User: The target is XylG, a xylose import ATP-binding protein from the Terrabacteria group, possibly just one domain of it. Where does my 83-residue minibinder sit on it?

Target: MNINVRAGEVVGLAGLVGAGRTELAMSVFGQAYGDAITGKTFIGGTEVDISTIPKAIEQGVAYVPEDRKELGLVMIQNIKENTTIAKLKKISNMSVINEHEENVAAEHFRKRLNTKTPTILQKVGNLSGGNQQKVVLSKWLFTDPRVLLLDEPTRGIDVGAKHEIYTIINSLAAQGMACLLISSEMPEIIGMCDRIYVMSEGKITAELSGQTATQEEIMRNILNN

Starting binder: PTPAEREAHLLWRDVKAIIYLPDFIHREALEELRPDFEAASEEVRELLIASIEDKIDHLNPDDEEEAGVISRARASIRMIRSV

Co-folded model of the target and the binder:
Amino acid sequence: MNINVRAGEVVGLAGLVGAGRTELAMSVFGQAYGDAITGKTFIGGTEVDISTIPKAIEQGVAYVPEDRKELGLVMIQNIKENTTIAKLKKISNMSVINEHEENVAAEHFRKRLNTKTPTILQKVGNLSGGNQQKVVLSKWLFTDPRVLLLDEPTRGIDVGAKHEIYTIINSLAAQGMACLLISSEMPEIIGMCDRIYVMSEGKITAELSGQTATQEEIMRNILNN
Amino acid sequence: PTPAEREAHLLWRDVKAIIYLPDFIHREALEELRPDFEAASEEVRELLIASIEDKIDHLNPDDEEEAGVISRARASIRMIRSV
Repeated sequence: MNINVRAGEVVGLAGLVGAGRTELAMSVFGQAYGDAITGKTFIGGTEVDISTIPKAIEQGVAYVPEDRKELGLVMIQNIKENTTIAKLKKISNMSVINEHEENVAAEHFRKRLNTKTPTILQKVGNLSGGNQQKVVLSKWLFTDPRVLLLDEPTRGIDVGAKHEIYTIINSLAAQGMACLLISSEMPEIIGMCDRIYVMSEGKITAELSGQTATQEEIMRNILNN
Repeated sequence: PTPAEREAHLLWRDVKAIIYLPDFIHREALEELRPDFEAASEEVRELLIASIEDKIDHLNPDDEEEAGVISRARASIRMIRSV
């Protein structure tokens, strides 16, 4: 199975639940799912080792999970702690966290993503779903990624807040990030993506242009070509 | 691609994302883009409109959902032309 995402591109992965989309994303993010990884991964034309989560992070891969509460956040910790947890070395000296650098980093991403909170010391569990997702994004942006895997990034977010997440994704792509977007919402896939892979039963059944693709065409390739 | 084509493509991506949102949300999101349209050159605005018109040409006006997308895409063009 071969897919590619270019720098500055938003590529969609459409399909039904159980098509293998989350499994594919997790296999690229340090093999967090599955017991046999036989494919090769190239970043910038160079084969890279992404066989563990730390290796994937070091290679510039980040994963925004479908379940942000179980997989994306430490819900009892505050915004500051969640923002920096994926790369503590960045703000540490000899295994001791520099609290000033931690505060600066957290406030930087709070402002950059316009996370609505009274302070960066607010517990993440007290935030709206849209603001919780912005904290997940801040956490991964702190690692300076080149590839961002987005698994249902607007699930559980009020429709009035979805465009804020879309604006953030488009801004990241404009800065050169390669974005893979998994969504079961066809308007989201069609609206957000430059190219769309359709996945069914663990296989890519089509590659469509985001400019010309229709919901009917995507569904046809999902169900029975 | 020229710098103008690159800028127009980025603006097109932002417009494309919001024309698939409900009318109320689209109106608010489109107003947030107005300063970007005002800052863009005439060349950039013309390229952007061409991209929107190309999208409209691929939509089916007889499909109720796609008719809504067409309507919002046309509203976007009207704002871009008014700056």

Expert: The site spans a helical stretch from target V159 to A174, a patch from P187 to D194, and the loop around Q211. Binder helix 1 lies across the middle, helix 2 meets target G160 and H163, and helix 3 meets the loop. All structures and binding outcomes here are computed, not measured.

User: Should changing binder R to N at position 13 weaken binding?

Expert: Yes, it is predicted to bind worse. Binder R13 forms a salt bridge with target D194, hydrogen bonds to the G8 backbone and rests against N170. Short, neutral asparagine keeps only a backbone hydrogen bond to N170. A new bond from binder E32 to target H163 apparently cannot compensate.

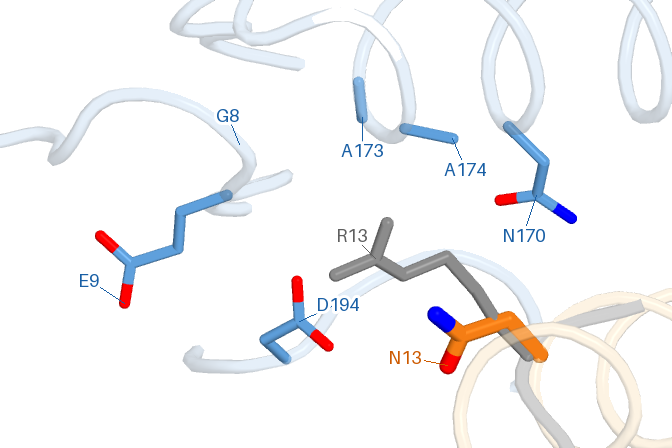
R to N at position 13 near target G8, N170 and D194, with the old side chain gray, the new orange and the target blue. In every panel, a dashed line is a polar contact in that particular model; the text counts only contacts that most of the models share.

User: Is R to Q at position 13 bad news?

Expert: Yes, very bad news for predicted binding. The mutant cannot be placed reliably on the target. Glutamine is longer than asparagine but also neutral, suggesting that arginine's charge and reach matter.

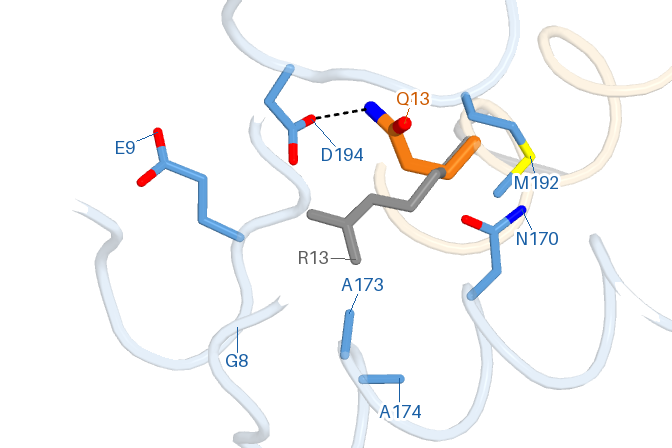
R to Q at position 13, near target G8, N170 and D194.

User: Evaluate K to Y at position 16.

Expert: Predicted affinity falls sharply, and no dependable arrangement emerges. Binder K16 hydrogen bonds to the backbone of target I190, C193 and G210. Its ammonium tip suits a cluster of carbonyl oxygens, which a bulky ring probably cannot satisfy.

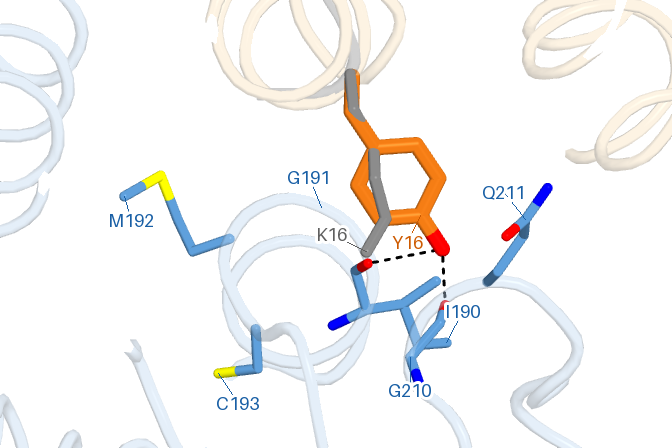
K to Y at position 16, near target I190, C193 and G210.

User: Would A to S at position 17 mature affinity?

Expert: Yes, computed affinity improves, and this mutant becomes the current lead. Serine keeps alanine's contact with target Y166 and adds a hydrogen bond to N170, so a small polar group seems to suit the spot. Binder E32 also gains a bond to target H163, while binder R13 loses its backbone bond to target N170.

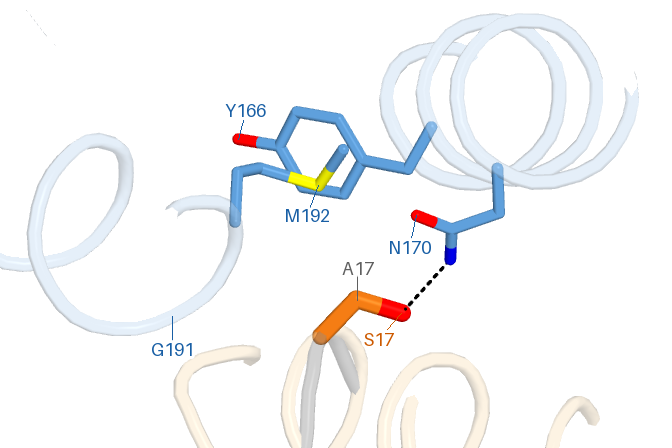
A to S at position 17, near target Y166 and N170.

User: Assume R to I at position 6. Does binding drop?

Expert: Yes, it is predicted to drop. Binder R6 only grazes target A174, and isoleucine makes no lasting contact. So small a difference does not readily explain the loss.

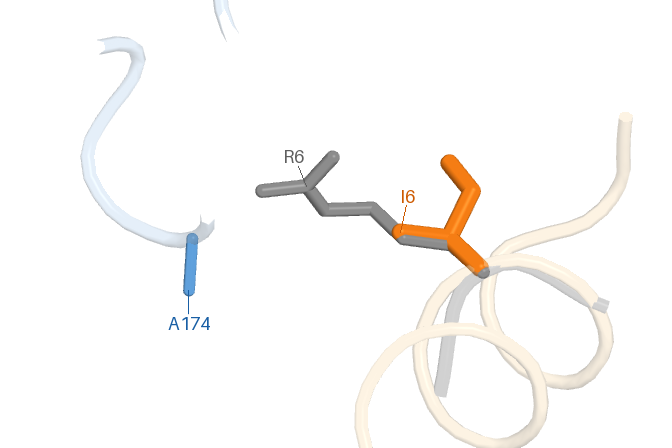
R to I at position 6, near target A174.

User: How does K to Y at position 55, with E to R at position 65, rank?

Expert: Below the current lead in predicted binding. Tyrosine still lies against target Q211 but loses lysine's hydrogen bonds to the G210 and Q211 backbone. Binder S51 also loses its bond to target Q211, while binder R65 gains one to target Q215. The losses may outweigh the gain, but neither change is isolated.

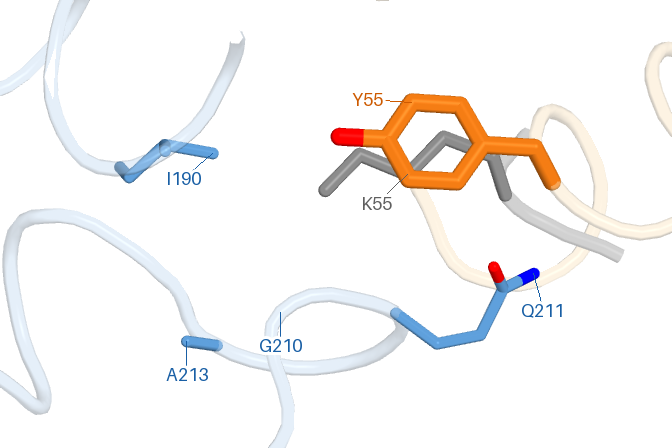
K to Y at position 55, near target G210 and Q211.

User: Should E to N at position 66 make binding worse?

Expert: No, it is expected to stay about the same, and the change is not kept. Binder E66 merely brushes target T214 and Q215, and asparagine has no stable contact.

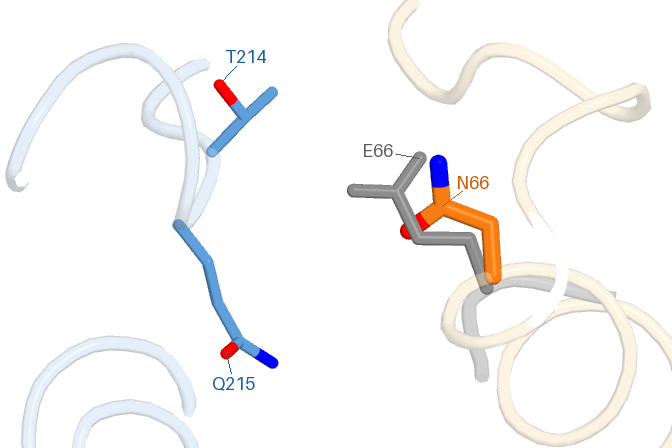
E to N at position 66, near target T214 and Q215.

User: Is K to S at position 55 bad news?

Expert: Yes, modelled binding is far worse. Serine hardly reaches target Q211 and seems too short for lysine's bonds to the loop backbone. New hydrogen bonds from binder H58 and E65 to target T212 and Q215, respectively, do not rescue it.

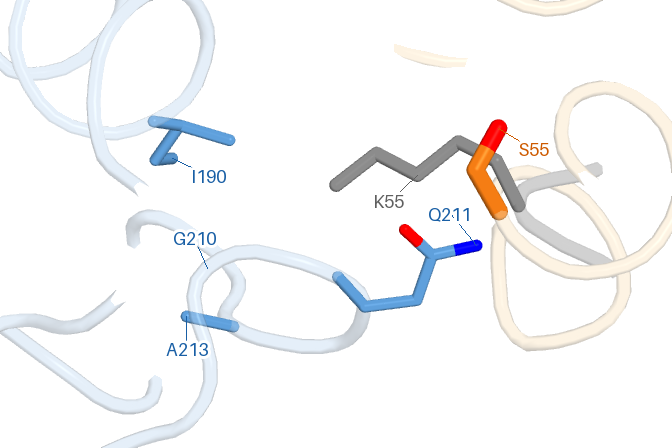
K to S at position 55, near target G210 and Q211.

User: Evaluate K to N at position 16 with E to H at position 65.

Expert: Predicted affinity decreases greatly. Asparagine bonds to the backbone of target I190 and G191 but misses C193 and G210, and binder K55 loses its bond to target Q211. Histidine only skims target P187 and Q215. Despite some new contacts elsewhere, losing lysine plausibly dominates, given the tyrosine result at position 16.

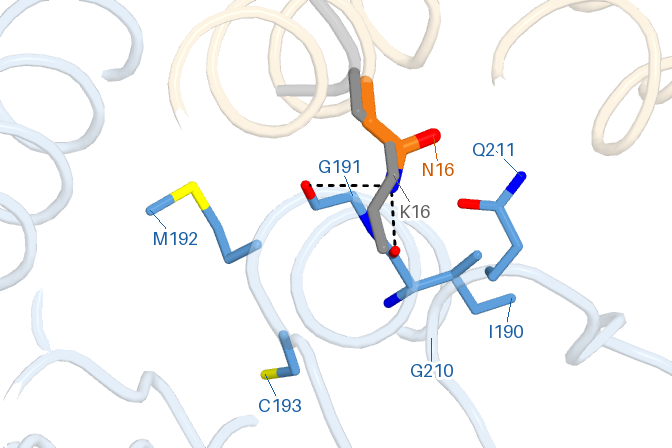
K to N at position 16, near target I190, G191, C193 and G210.

User: Would Y to Q at position 20, with E to H at position 65, mature affinity?

Expert: No, the pair erodes computed affinity. The ring of binder Y20 covers target P187, I190 and G191, whereas glutamine meets only P187, probably sacrificing nonpolar packing. Binder H65 bonds to target Q215, and binder K16 trades target G210 for G191. This mutant alone cannot separate the two changes.

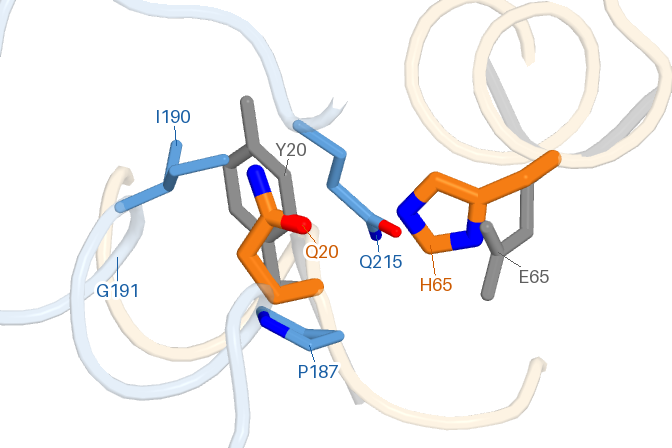
Y to Q at position 20 and E to H at position 65, near target P187, I190 and Q215.

User: Assume H to F at position 9 and K to R at position 55. Does binding drop?

Expert: No, it is predicted to rise, and both changes join S17 in the current lead. Arginine bonds to the backbone of target Q211 and A213, where lysine reaches G210 and Q211. Phenylalanine, like histidine, only grazes target D194. Binder S17 and I25 lose their packing against target Y166 and G160, respectively. Arginine's broad, hydrogen-donating tip may suit the loop, but neither change can claim the credit alone.

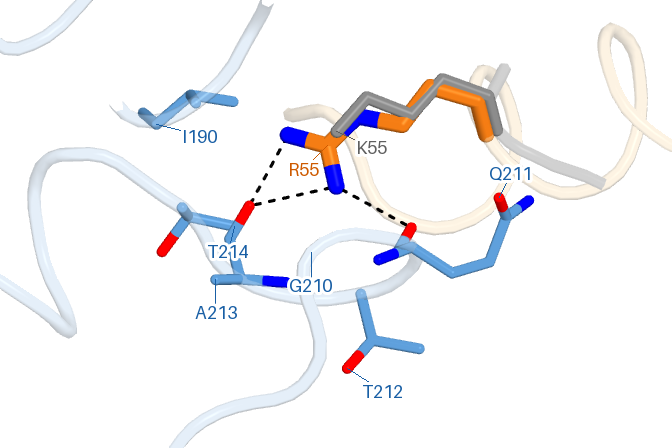
K to R at position 55, near target G210, Q211 and A213.

User: How does K to P at position 16 rank?

Expert: Far below the current lead in predicted binding, with no trustworthy placement. Proline cannot supply lysine's hydrogen bonds and may also distort helix 1.

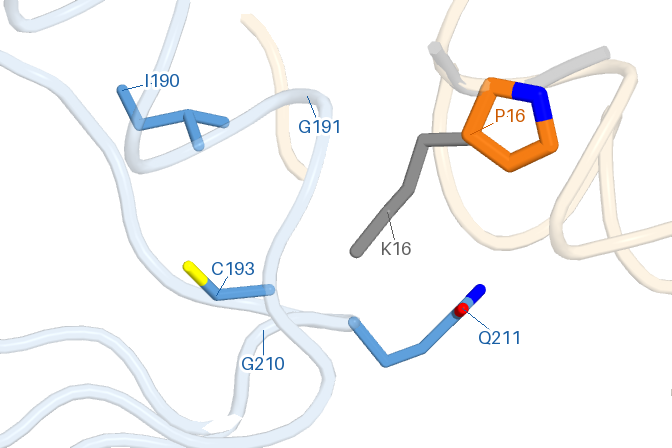
K to P at position 16, laid onto the earlier design's pose, near target I190, C193 and G210.

User: Should E to V at position 66 weaken binding?

Expert: Yes, it is expected to bind worse. The faint contacts with target T214 and Q215 vanish, while binder I25 and R55 gain some packing. Asparagine loses the same contacts without penalty, so they do not explain this result.

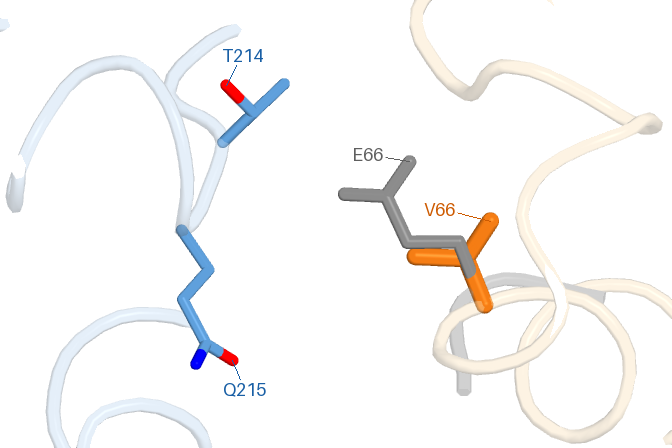
E to V at position 66, near target T214 and Q215.

User: Is K to N at position 16, with A to L at position 29, bad news?

Expert: Yes, predicted binding is much weaker, and the binder's placement is uncertain. Binder A29 sits against target H163, where leucine might crowd, but losing the bonds from binder K16 could be enough by itself.

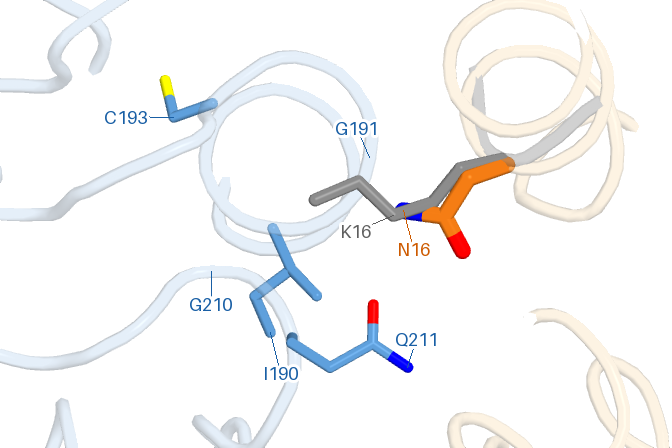
K to N at position 16, laid onto the earlier design's pose, near target I190, C193 and G210.

User: Evaluate Y to Q at position 20 alone.

Expert: Modelled affinity decreases. Glutamine touches target P187 and I190 but not G191. Binder K16 and S17 lose their respective bonds to target G210 and N170, though some packing returns elsewhere. The ring likely both covers this patch and steadies its neighbours.

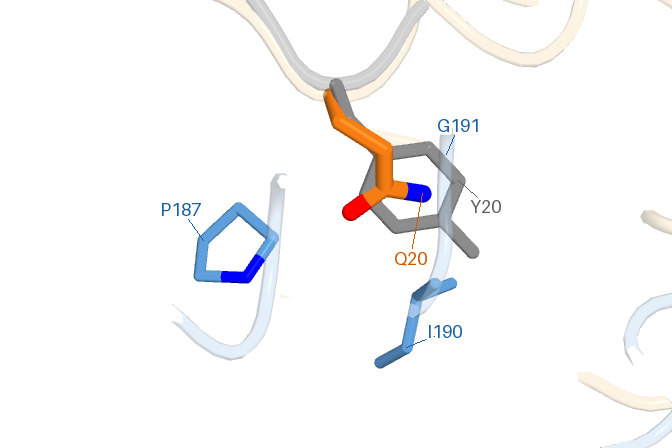
Y to Q at position 20, near target P187, I190 and G191.

User: Would D to K at position 14, with D to E at position 54, mature affinity?

Expert: Yes, predicted affinity improves, and both are kept. Lysine gives up aspartate's hydrogen bond to target N170. The longer glutamate retains the bond to target Q211 and adds packing against it, while binder R55 gains a bond to the target G210 backbone. A closer fit to the loop may be the reason, though neither change is tested alone.

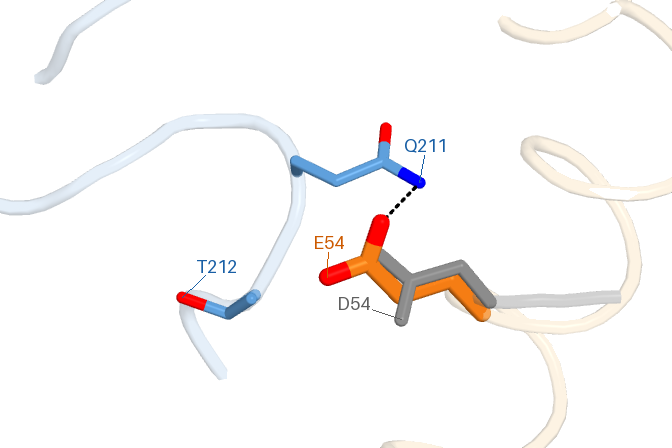
D to E at position 54, near target Q211 and T212.

User: Which design is best overall, and what does this target want?

Expert: This latest mutant, carrying F9, K14, S17, E54 and R55, is predicted to bind far better than the start, with a confidently modelled interface.

Final binder: PTPAEREAFLLWRKVKSIIYLPDFIHREALEELRPDFEAASEEVRELLIASIEERIDHLNPDDEEEAGVISRARASIRMIRSV

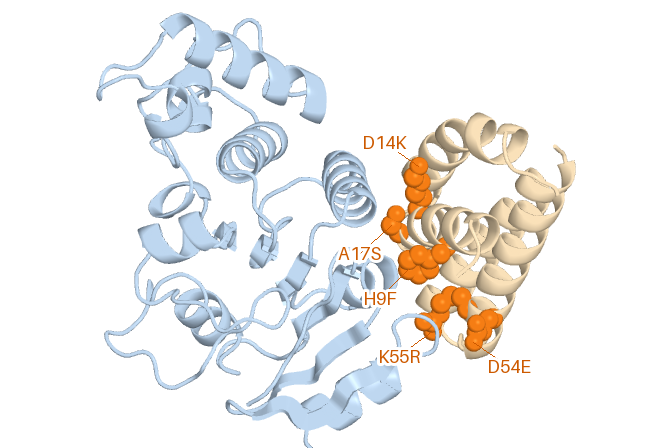
The final complex, with the target pale blue, the binder pale orange and side chains that differ from the start as orange spheres.

The predictions favor long, positive side chains at three binder positions: R13 for target D194 and G8, K16 for the backbone of target I190, C193 and G210, and lysine or arginine at 55 for the target's Q211 loop. They also favor aromatic Y20 over target P187, I190 and G191, and a small polar serine at 17. Binder W12, S51 and E54 surround target Q211, although E54, like F9, K14 and R55, is supported only as part of a pair.

They argue against replacing K16, shortening and neutralizing position 13 or 55, or trading the ring at 20 for glutamine. Even at the rim, they disfavor the branched, nonpolar isoleucine at 6 and valine at 66.